Shaping a minibinder against a DrrA-like protein

Exposed beta strands pose a twofold chemical problem: their backbone groups need hydrogen-bond partners in the right geometry, while their nonpolar side chains need cover from water. The site studied here, on a bacterial daunorubicin resistance ATP-binding protein DrrA1-3-like C-terminal domain-containing protein, presented such strands among charged and polar residues. All structures and outcomes below reflect a computer model's view of the interface, and none was measured in a laboratory.

Target sequence: MIATLIHEPELVILDEPFSGLDPVNAELLKKGIMELKEKGSCVIFSSHNMDNVEKICDQLIMLSNGAAVLNGEVQEIRESFGRTTVFLESSLTKEELEEITGVKNVAKKDQGYLEIQLDDPEVGETIFSKATANGYIPMFSQQPPTLEEIFKMKAGGGYE

Starting binder, 72 residues: SVREEARELLRILQRAGFFSDSEDDEELLEELVRLIRRHGPAFVEGLAELAERYRGRPRHQVIAVVYDPSRR

Modelled complex:
């Protein structure tokens, strides 16, 4: 038996709700937003913190220099840039990776893996081949750019 | 005025199915006014476009408005 009364979607609008929060309270807020979503709410919030946006956001409006530079579903936006980010844990060093044609940037991450930005998704195959030349590696993951990277491309560069 | 823009945007959101009735229309209006003042007409245009894309398809959604804080 299903209840015949369905609550209408509730709209919640929050202006910079993550601003000034320590990590514990930021996680509580993320949970609260996700609970509102699960209960049928539409939640609109503003933020300059891409980490929070990417983890909980379905849709994005990106504003820069008085214009909406991107508007749409987060995953569709990310995929539109191609899979130019590789997360790697292997015996290859940052310096070895930086020597590969088409590698733009290599950054070390806290857990001992590397984040690699590529000119073109096909460079990922070169990295995979080199990384696995001596057998097993713990991690290789090729993904679209993060929202933080996309924001840098769009917001920091303006039009062009 | 900004308040008039916010009212129209709220009507657009309602027609698109983001909400149907709310005794808190005034609270939603005030939050929209705050966002429009902070982000300007680009926010209005962006949100209206998003609402039109999803017209008649109410879904559980989280929507983020992201911006460059150094430009304020």
């Amino acid at each position: 038996m299903i209840a015949t009364l369905i609550h209408e979607p509730e709209l919640v609008i929050l202006d910079e709700p993550f601003s000034g929060l320590d990590p514990v309270n930021a996680e509580l807020l993320k949970k609260g937003i996700m609970e509102l979503k699960e209960k049928g709410s539409c939640v609109i919030f503003s933020s300059h913190n891409m980490d929070n946006v990417e983890k909980i956001c379905d849709q994005l409006i990106m504003l820069s220099n008085g214009a909406a530079v991107l508007n749409g579903e987060v995953q569709e936006i990310r995929e539109s840039f191609g899979r130019t980010t590789v997360f790697l844990e292997s015996s290859l060093t940052k310096e070895e990776l930086e020597e590969i044609t088409g590698v733009k940037n290599v950054a070390k991450k806290d857990q001992g893996y590397l984040e690699i930005q590529l000119d073109d998704p096909e460079v990922g195959e070169t990295i995979f081949s080199k990384a696995t030349a001596n057998g097993y590696i713990p991690m290789f993951s090729q993904q679209p750019p993060t929202l933080e990277e996309i924001f840098k491309m769009k917001a920091g560069g303006g039009y062009e | 005025s900004v308040r008039e823009e916010a009212r129209e945007l709220l009507r657009i959101l309602q027609r698109a199915g983001f909400f149907s009735d709310s005794e808190d229309d005034e609270e939603l209006l005030e939050e929209l006014v705050r966002l429009i003042r902070r982000h300007g007409p680009a926010f209005v245009e962006g949100l209206a476009e998003l609402a039109e894309r999803y017209r008649g398809r109410p879904r559980h959604q989280v929507i983020a408005v992201v911006y460059d804080p150094s430009r304020r």

The binder's strand, Gln61 to Val66, paired with target Val43 to Ser47 on one side and target Asp58 to Leu63 on the other. Its second and third helices lay against the neighboring surface. Each candidate was made by mutating the template, meaning the best design so far, and was compared with it. All mutations were in the binder, and target residues are labeled as such.

In terms of predicted binding, Phe18→Tyr was neither a gain nor a loss. Either ring at this loop position rested against target Cys42, and the added hydroxyl found no hydrogen-bond partner on the target. Elsewhere, small gains and losses in contacts may have balanced out. The template kept Phe18.

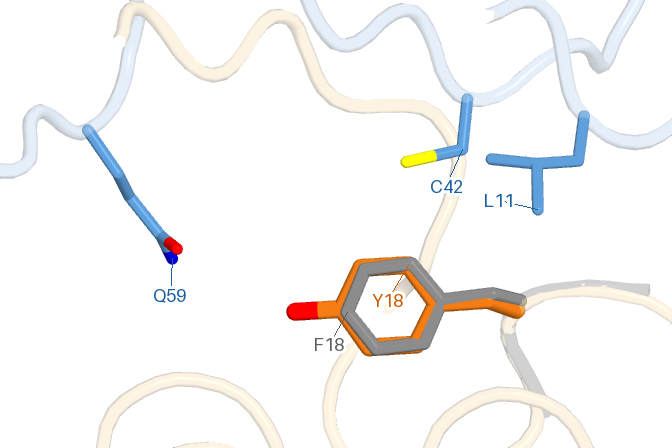
Phe18→Tyr near target Leu11, Cys42 and Gln59, with the old side chain gray, the new one orange and target residues blue. Dashes in these pictures mark polar contacts in a single prediction; the discussion ignores those that don't recur across predictions.

Judged against the template, the Ala42→Glu variant's modelled hold was neither firmer nor looser. Alanine, in the third helix, touched target Ala67, and the longer glutamate also reached target Gly66. Its charge formed no salt bridge with the target, and the extra contact seemed worth little. Ala42 stayed.

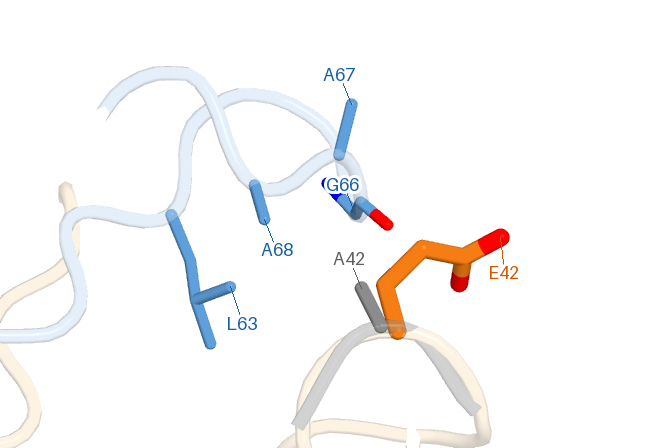
Ala42→Glu beside target Leu63, Gly66, Ala67 and Ala68.

Leu47→Gly weakened the predicted association with the target. From the third helix, leucine had covered target Ile44 and Ile61, whereas glycine only grazed the latter. Nearby, the binder's Gly46 lost its hydrogen bond to target Asn71. Removing the side chain probably left a hydrophobic gap, and glycine's flexibility may also have loosened the helix. Leu47 was retained.

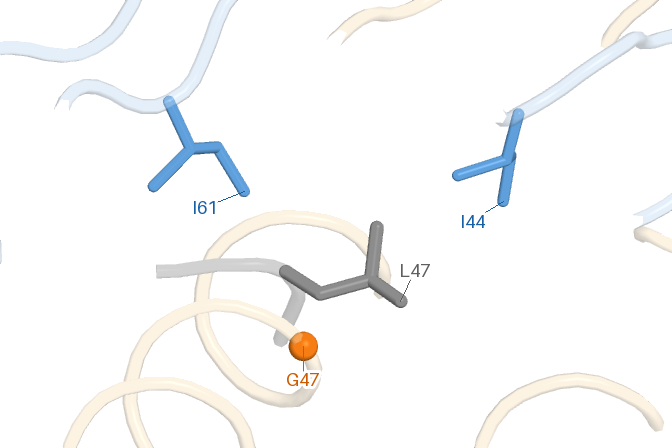
Leu47→Gly with target Ile44 and Ile61.

Computed affinity decreased sharply following Leu35→Lys. Leucine, in the second helix, had lain against target Asp15. Lysine formed a salt bridge with that residue, touched target Ile13, and hydrogen-bonded to target Ser46 and the backbone of target Leu14. These attractive-looking contacts did not explain the result. One possibility was that they failed to repay the cost of stripping water from lysine's compact charge. The mutation was discarded.

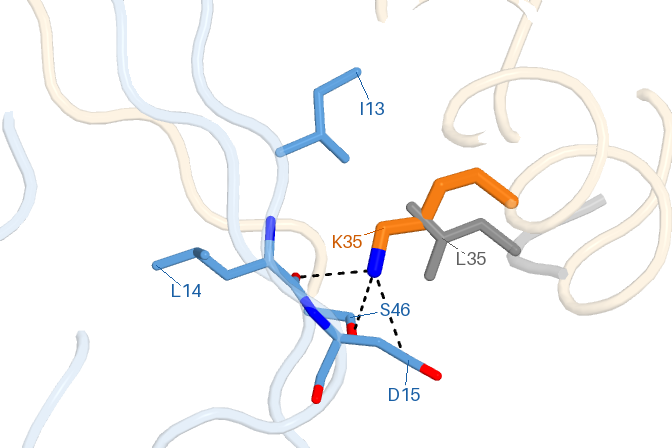
Leu35→Lys among target Ile13, Leu14, Asp15 and Ser46.

Predicted affinity for the Gly46→Leu variant went down steeply. Glycine had let the backbone of the third helix hydrogen-bond to target Asn71. With leucine, the complex could not be modelled reliably, so its new contacts were unknown. A plausible inference was that the helix approached the target too closely here to admit a bulky side chain. Gly46 remained.

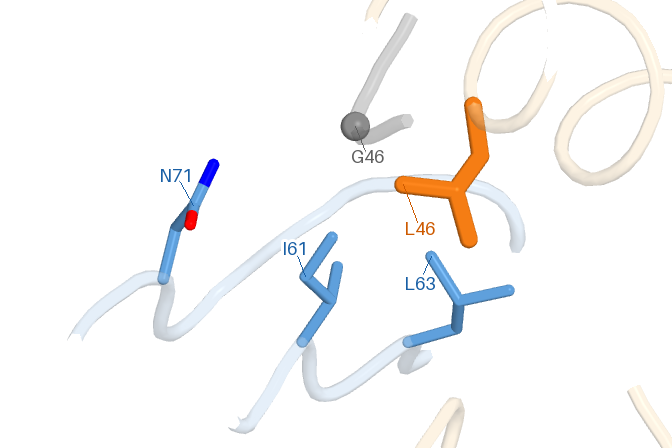
Gly46→Leu near target Ile61, Leu63 and Asn71.

With Leu35→Ser + Leu47→Ile, binding was expected to be much poorer. The short serine scarcely reached target Asp15, and isoleucine kept the contact with target Ile44 but lost target Ile61. Both helices thus gave up some side-chain packing, which new contacts from the binder's His39 and Ala42 apparently did not offset. The blame could not be divided between the mutations, and neither was kept.

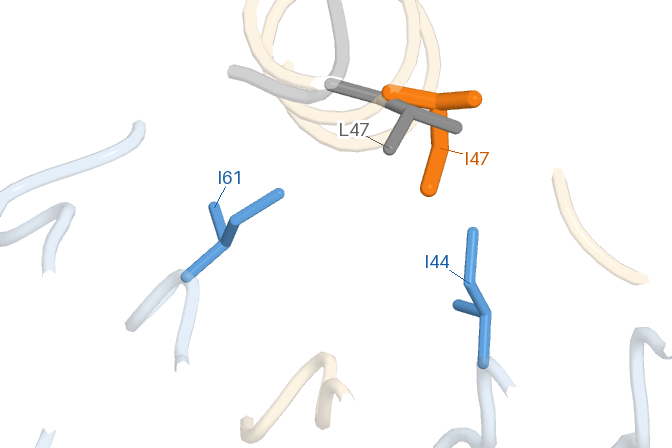
Leu47→Ile with target Ile44 and Ile61.

As far as predicted binding went, Val62→Ile was an improvement over the template. This strand residue pointed into a largely hydrophobic pocket lined by target Ile33, Lys37, Phe45, Ile56 and Cys57. Isoleucine preserved those contacts and the backbone bonds to target Asp58 and Gln59, while also reaching target Met34. Its extra carbon probably filled spare room without sacrificing the beta-branched shape that suits a strand. This candidate became the template.

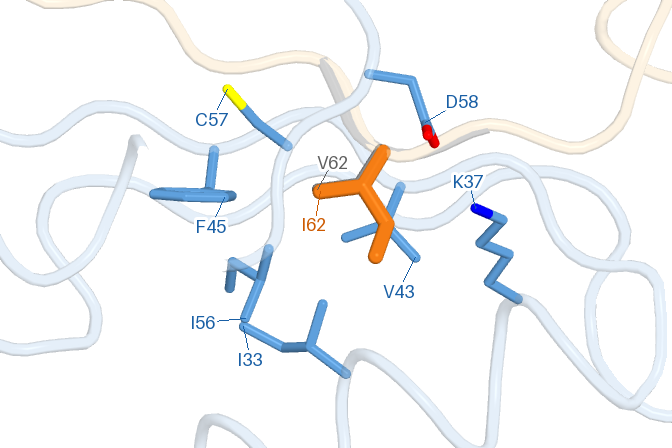
Val62→Ile among target Ile33, Lys37, Val43, Phe45, Ile56, Cys57 and Asp58.

Against the new template, the Glu31→Gly variant's computed grip was about the same. Glutamate, in the second helix, had leaned on target Ile13, and glycine all but lost that contact. The binder's Leu28 and Leu32 also covered this target residue, perhaps making the glutamate dispensable. With nothing gained, Glu31 stayed.

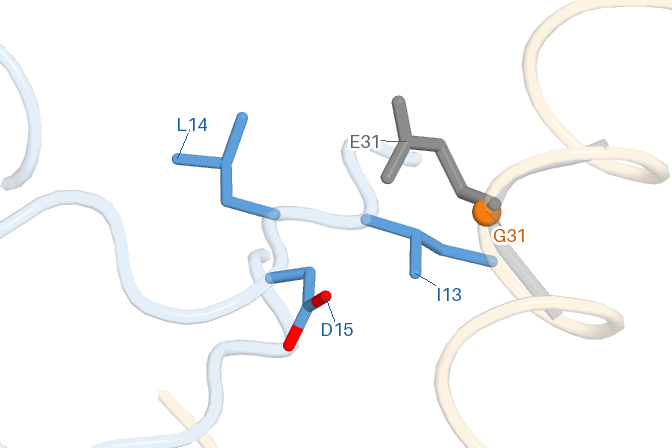
Glu31→Gly near target Ile13, Leu14 and Asp15.

Leu47→Lys + Val66→Gln greatly weakened the modelled association. Leu47 had covered target Ile44 and Ile61, while Val66, at the end of the strand, had nestled among target Met50, Val53, Leu60 and Met62. No trustworthy arrangement of the complex emerged for this candidate. Placing a charge and a polar amide against hydrophobic patches was a likely cause, although their separate effects were unknown. Both were rejected.

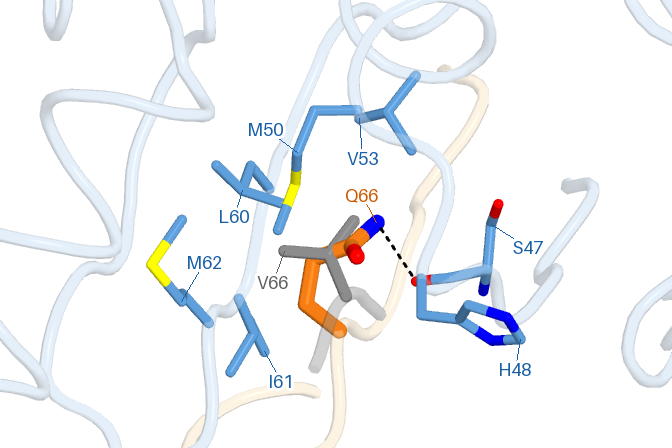
Val66→Gln with target Ser47, His48, Met50, Val53, Leu60, Ile61 and Met62.

Predicted affinity was maintained following Arg71→Trp. In the template, this arginine in the binder's tail only brushed target Asn65, whereas tryptophan settled against it. A large ring probably had little to gain from a polar loop residue at the edge of the site. The template was unchanged.

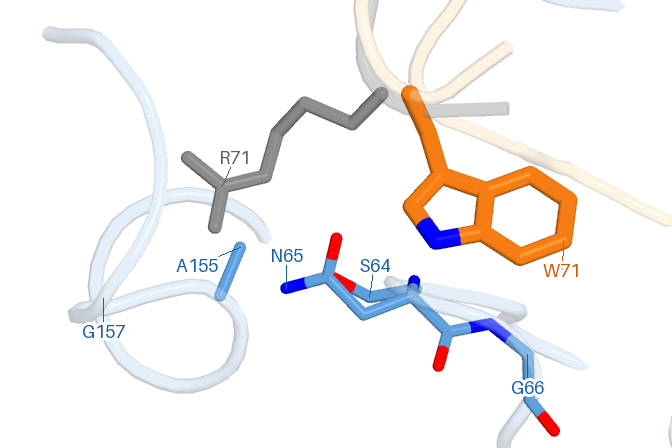
Arg71→Trp near target Ser64, Asn65, Gly66, Ala155 and Gly157.

Computed affinity for the Phe19→Tyr variant went down. Phenylalanine, in the loop after the first helix, had touched target Glu10 and Leu11, but tyrosine retained only the latter contact. Its hydroxyl made no hydrogen bond to the target and may have displaced the ring or been awkward to bury. New contacts between the third helix and target Asn71 were evidently not enough to compensate, and Phe19 was kept.

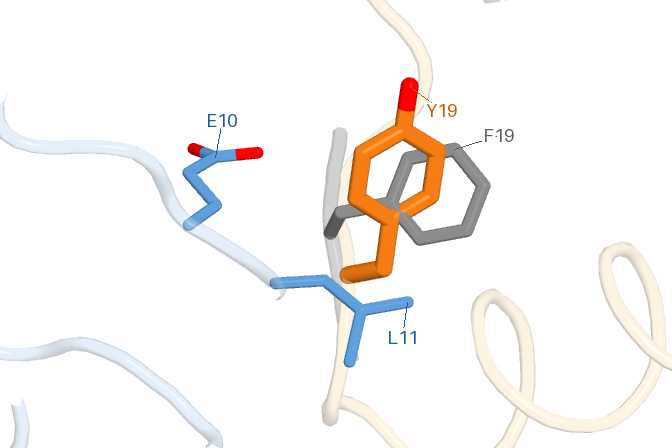
Phe19→Tyr beside target Glu10 and Leu11.

Once Val65→Leu + Val66→Pro was made, the model expected far poorer binding. Leucine kept its backbone pairing and traded contact with target Leu63 for target Ile44. Proline still occupied the hydrophobic patch, but the backbone bond from position 66 to target Ile61 disappeared, as proline has no amide hydrogen to donate. Disrupted strand pairing was a reasonable explanation, though leucine, less suited to strands than valine, could have contributed. Both valines stayed.

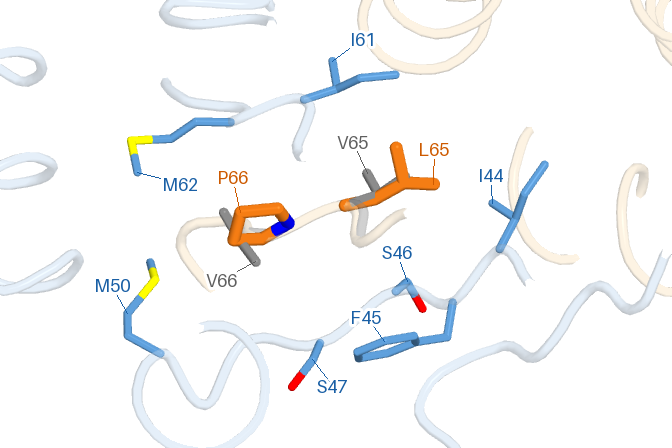
Val65→Leu + Val66→Pro with target Ile44, Phe45, Ser46, Ser47, Met50, Ile61 and Met62.

For predicted binding, Leu35→Arg was neither a step forward nor a step back. Arginine kept leucine's packing against target Asp15, added a salt bridge to it and reached target Ile13. Lysine had formed that bridge too, on the earlier template, yet fared much worse, so charge alone explained neither result. Arginine's broad, flat end may have replaced leucine's bulk better and been less costly to shield from water. Leu35 remained.

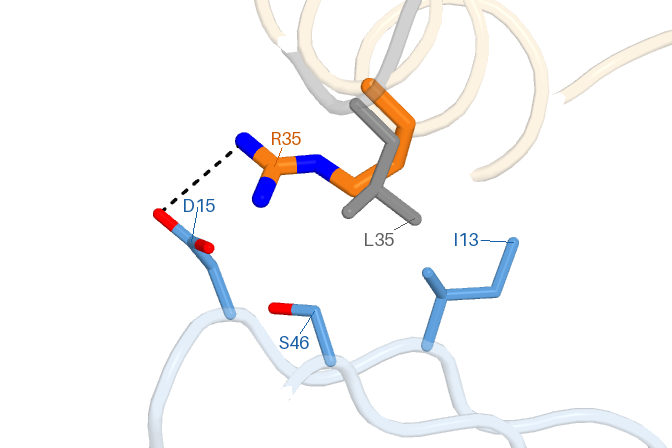
Leu35→Arg with target Ile13, Asp15 and Ser46.

Judged against the template, the Tyr67→Pro variant's predicted hold was firmer. Tyrosine, just beyond the strand, had hydrogen-bonded to target Glu16 and paired with the backbone of target Ser47. Proline gave up both interactions and simply rested on target Ser47 and His48. Elsewhere, the binder's Leu35 gained contact with target Ile13 and Tyr54 bonded to target Glu73, while some other packing was lost. The contacts offered no clear explanation, but proline's ring may have held the loop in a shape suited to binding. Pro67 joined Ile62 in the template.

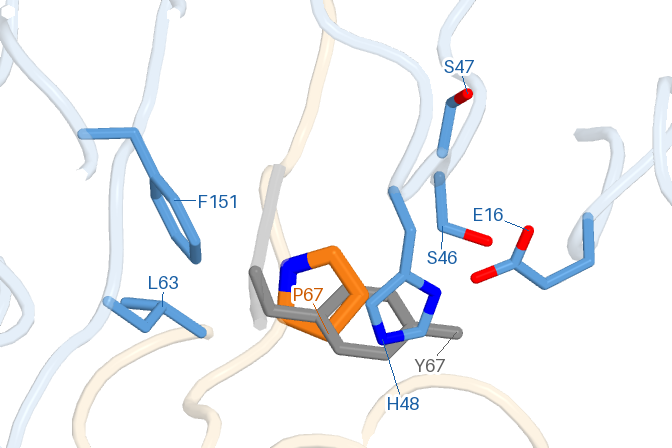
Tyr67→Pro near target Glu16, Ser46, Ser47, His48, Leu63 and Phe151.

Relative to this template, Arg53→Ser did not appreciably alter the computed association. Arginine had reached from the third helix to hydrogen-bond with target Asn71, while serine made no lasting contact. Water competes well for such polar groups, which may be why the bond was expendable. Arg53 was left in place.

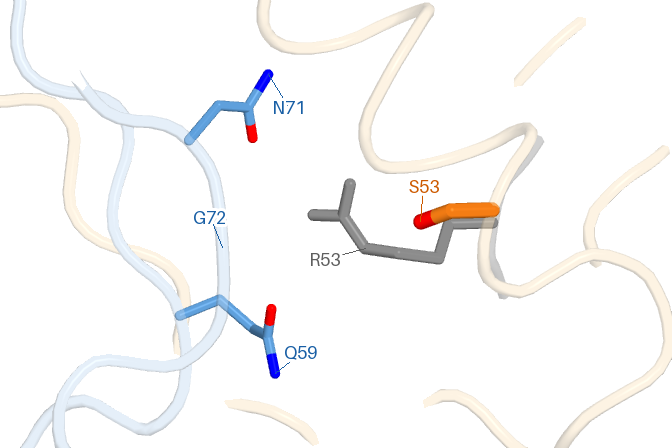
Arg53→Ser near target Gln59, Asn71 and Gly72.

Modelled affinity held steady following Ser20→Asn. Serine at this loop position had touched and hydrogen-bonded to target Glu8. With asparagine, the residue bonded through its backbone to target Glu10 instead, and the binder's Tyr54 lost its bond to target Glu73. The polar contacts seemed interchangeable, and Ser20 stayed.

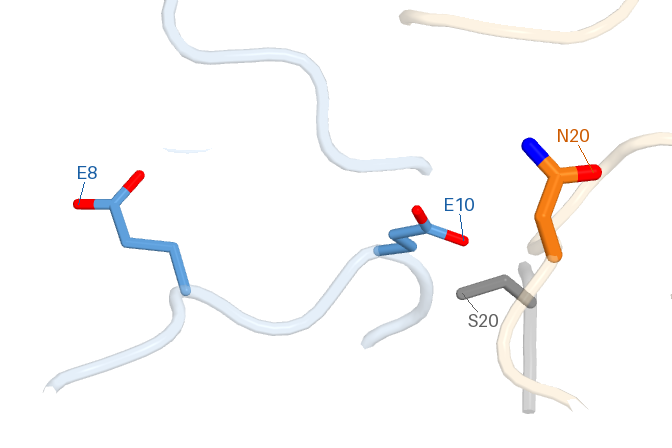
Ser20→Asn with target Glu8 and Glu10.

Predicted affinity for the Tyr54→Asn + Gln61→Arg variant went up. In the third helix, asparagine kept tyrosine's hydrogen bond to target Gln59 but not the one to target Glu73, which now formed a salt bridge with the binder's Arg57. At the start of the strand, arginine gave up glutamine's bond to target Gln59, lay against target Cys42 and extended the backbone pairing from target Val43 to Ser41. The binder's Phe18 also gained contact with target Leu11 and Ile44. Longer pairing and better neighboring contacts may have driven the gain, but neither mutation was tested alone. Both entered the template.

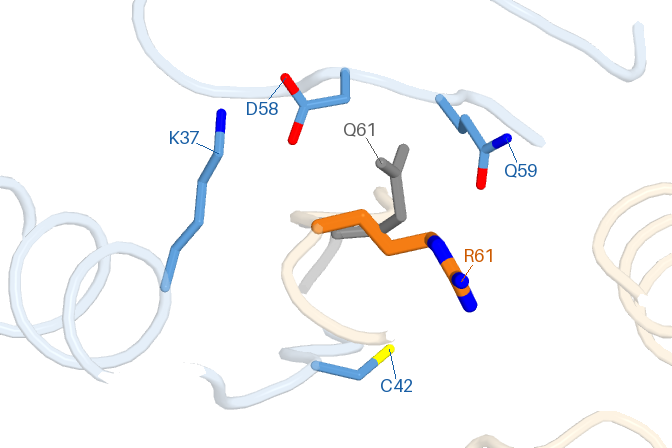
Gln61→Arg near target Lys37, Cys42, Asp58 and Gln59.

With Ser70→Gln, binding was expected to be comparable. Serine, in the tail, had hardly touched target Asn65 and Gly66. Glutamine rested on target Asn65 and hydrogen-bonded to its backbone and to target Ser64. Bonds at this rim probably offered little over those to water, so Ser70 was retained.

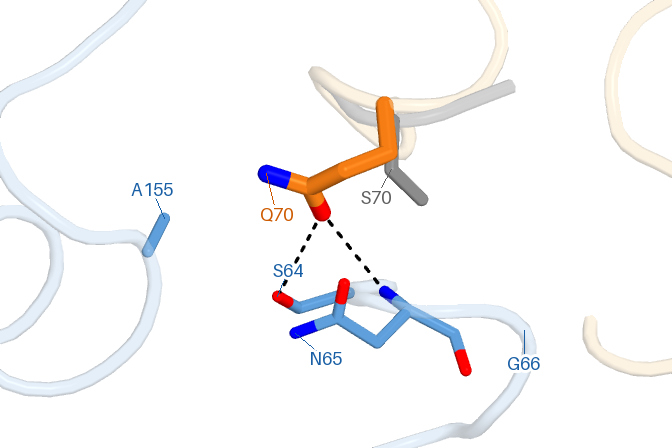
Ser70→Gln near target Ser64, Asn65, Gly66 and Ala155.

In terms of predicted binding, Leu13→Tyr + Glu23→Pro was a large step backward. Leucine, in the first helix, had only skimmed target Leu11, whereas tyrosine reached target Ile44. Proline removed a loop charge that had sat unfavorably near target Glu10 and made no stable contact itself. However, the binder's Phe18 lost its packing on target Leu11 and Ile44, and Arg53 lost its bond to target Asn71. Tyrosine may have crowded Phe18, or proline may have distorted the loop. Neither was adopted.

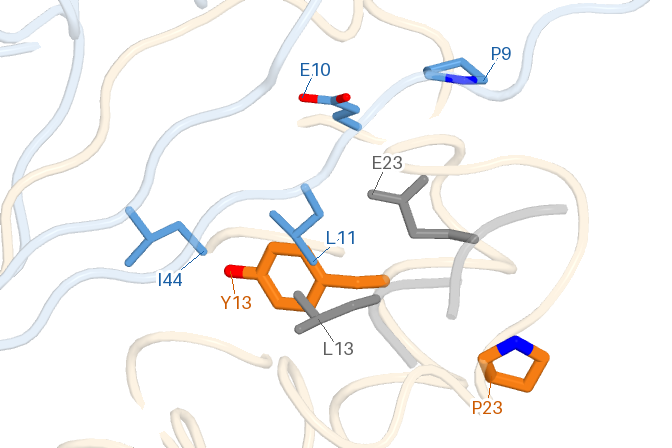
Leu13→Tyr + Glu23→Pro with target Pro9, Glu10, Leu11 and Ile44.

The best design overall carried Tyr54→Asn + Gln61→Arg + Val62→Ile + Tyr67→Pro. It was predicted to bind far better than the starting design, and its interface was modelled with confidence.

Final binder sequence: SVREEARELLRILQRAGFFSDSEDDEELLEELVRLIRRHGPAFVEGLAELAERNRGRPRHRIIAVVPDPSRR

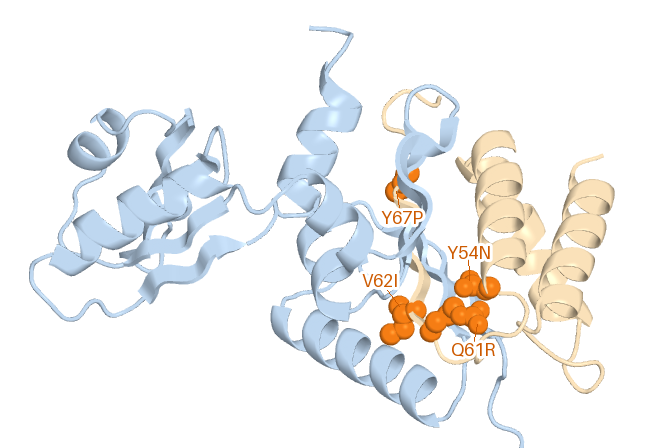
The whole final complex, with the target pale blue, the binder pale orange and side chains that differ from the start as orange spheres.

Taken together, the predictions favored a binder built around a well-paired strand at positions 61 to 66. They favored isoleucine at 62 to fill the pocket around target Ile33, Met34 and Phe45, and retained valines at 65 and 66, the latter facing target Met50 and Met62. Proline suited position 67, just outside the strand. Arg61 and Asn54 were favored as a pair. Around the strand, the preferred residues were leucine at 47 over target Ile44 and Ile61, glycine at the close approach at 46, phenylalanine at 19 against target Leu11, and leucine or arginine at 35 by target Asp15.

The predictions argued against bulk at 46, glycine at 47, lysine at 35 and tyrosine at 19. Paired mutations also suggested, less certainly, avoiding proline within the strand, polar groups on the hydrophobic patches and changes that dislodge Phe18. The substitutions tried at 18, 20, 31, 42, 53, 70 and 71 made little difference. In these models, the target favored backbone pairing and snug nonpolar packing over added polar contacts at its rim.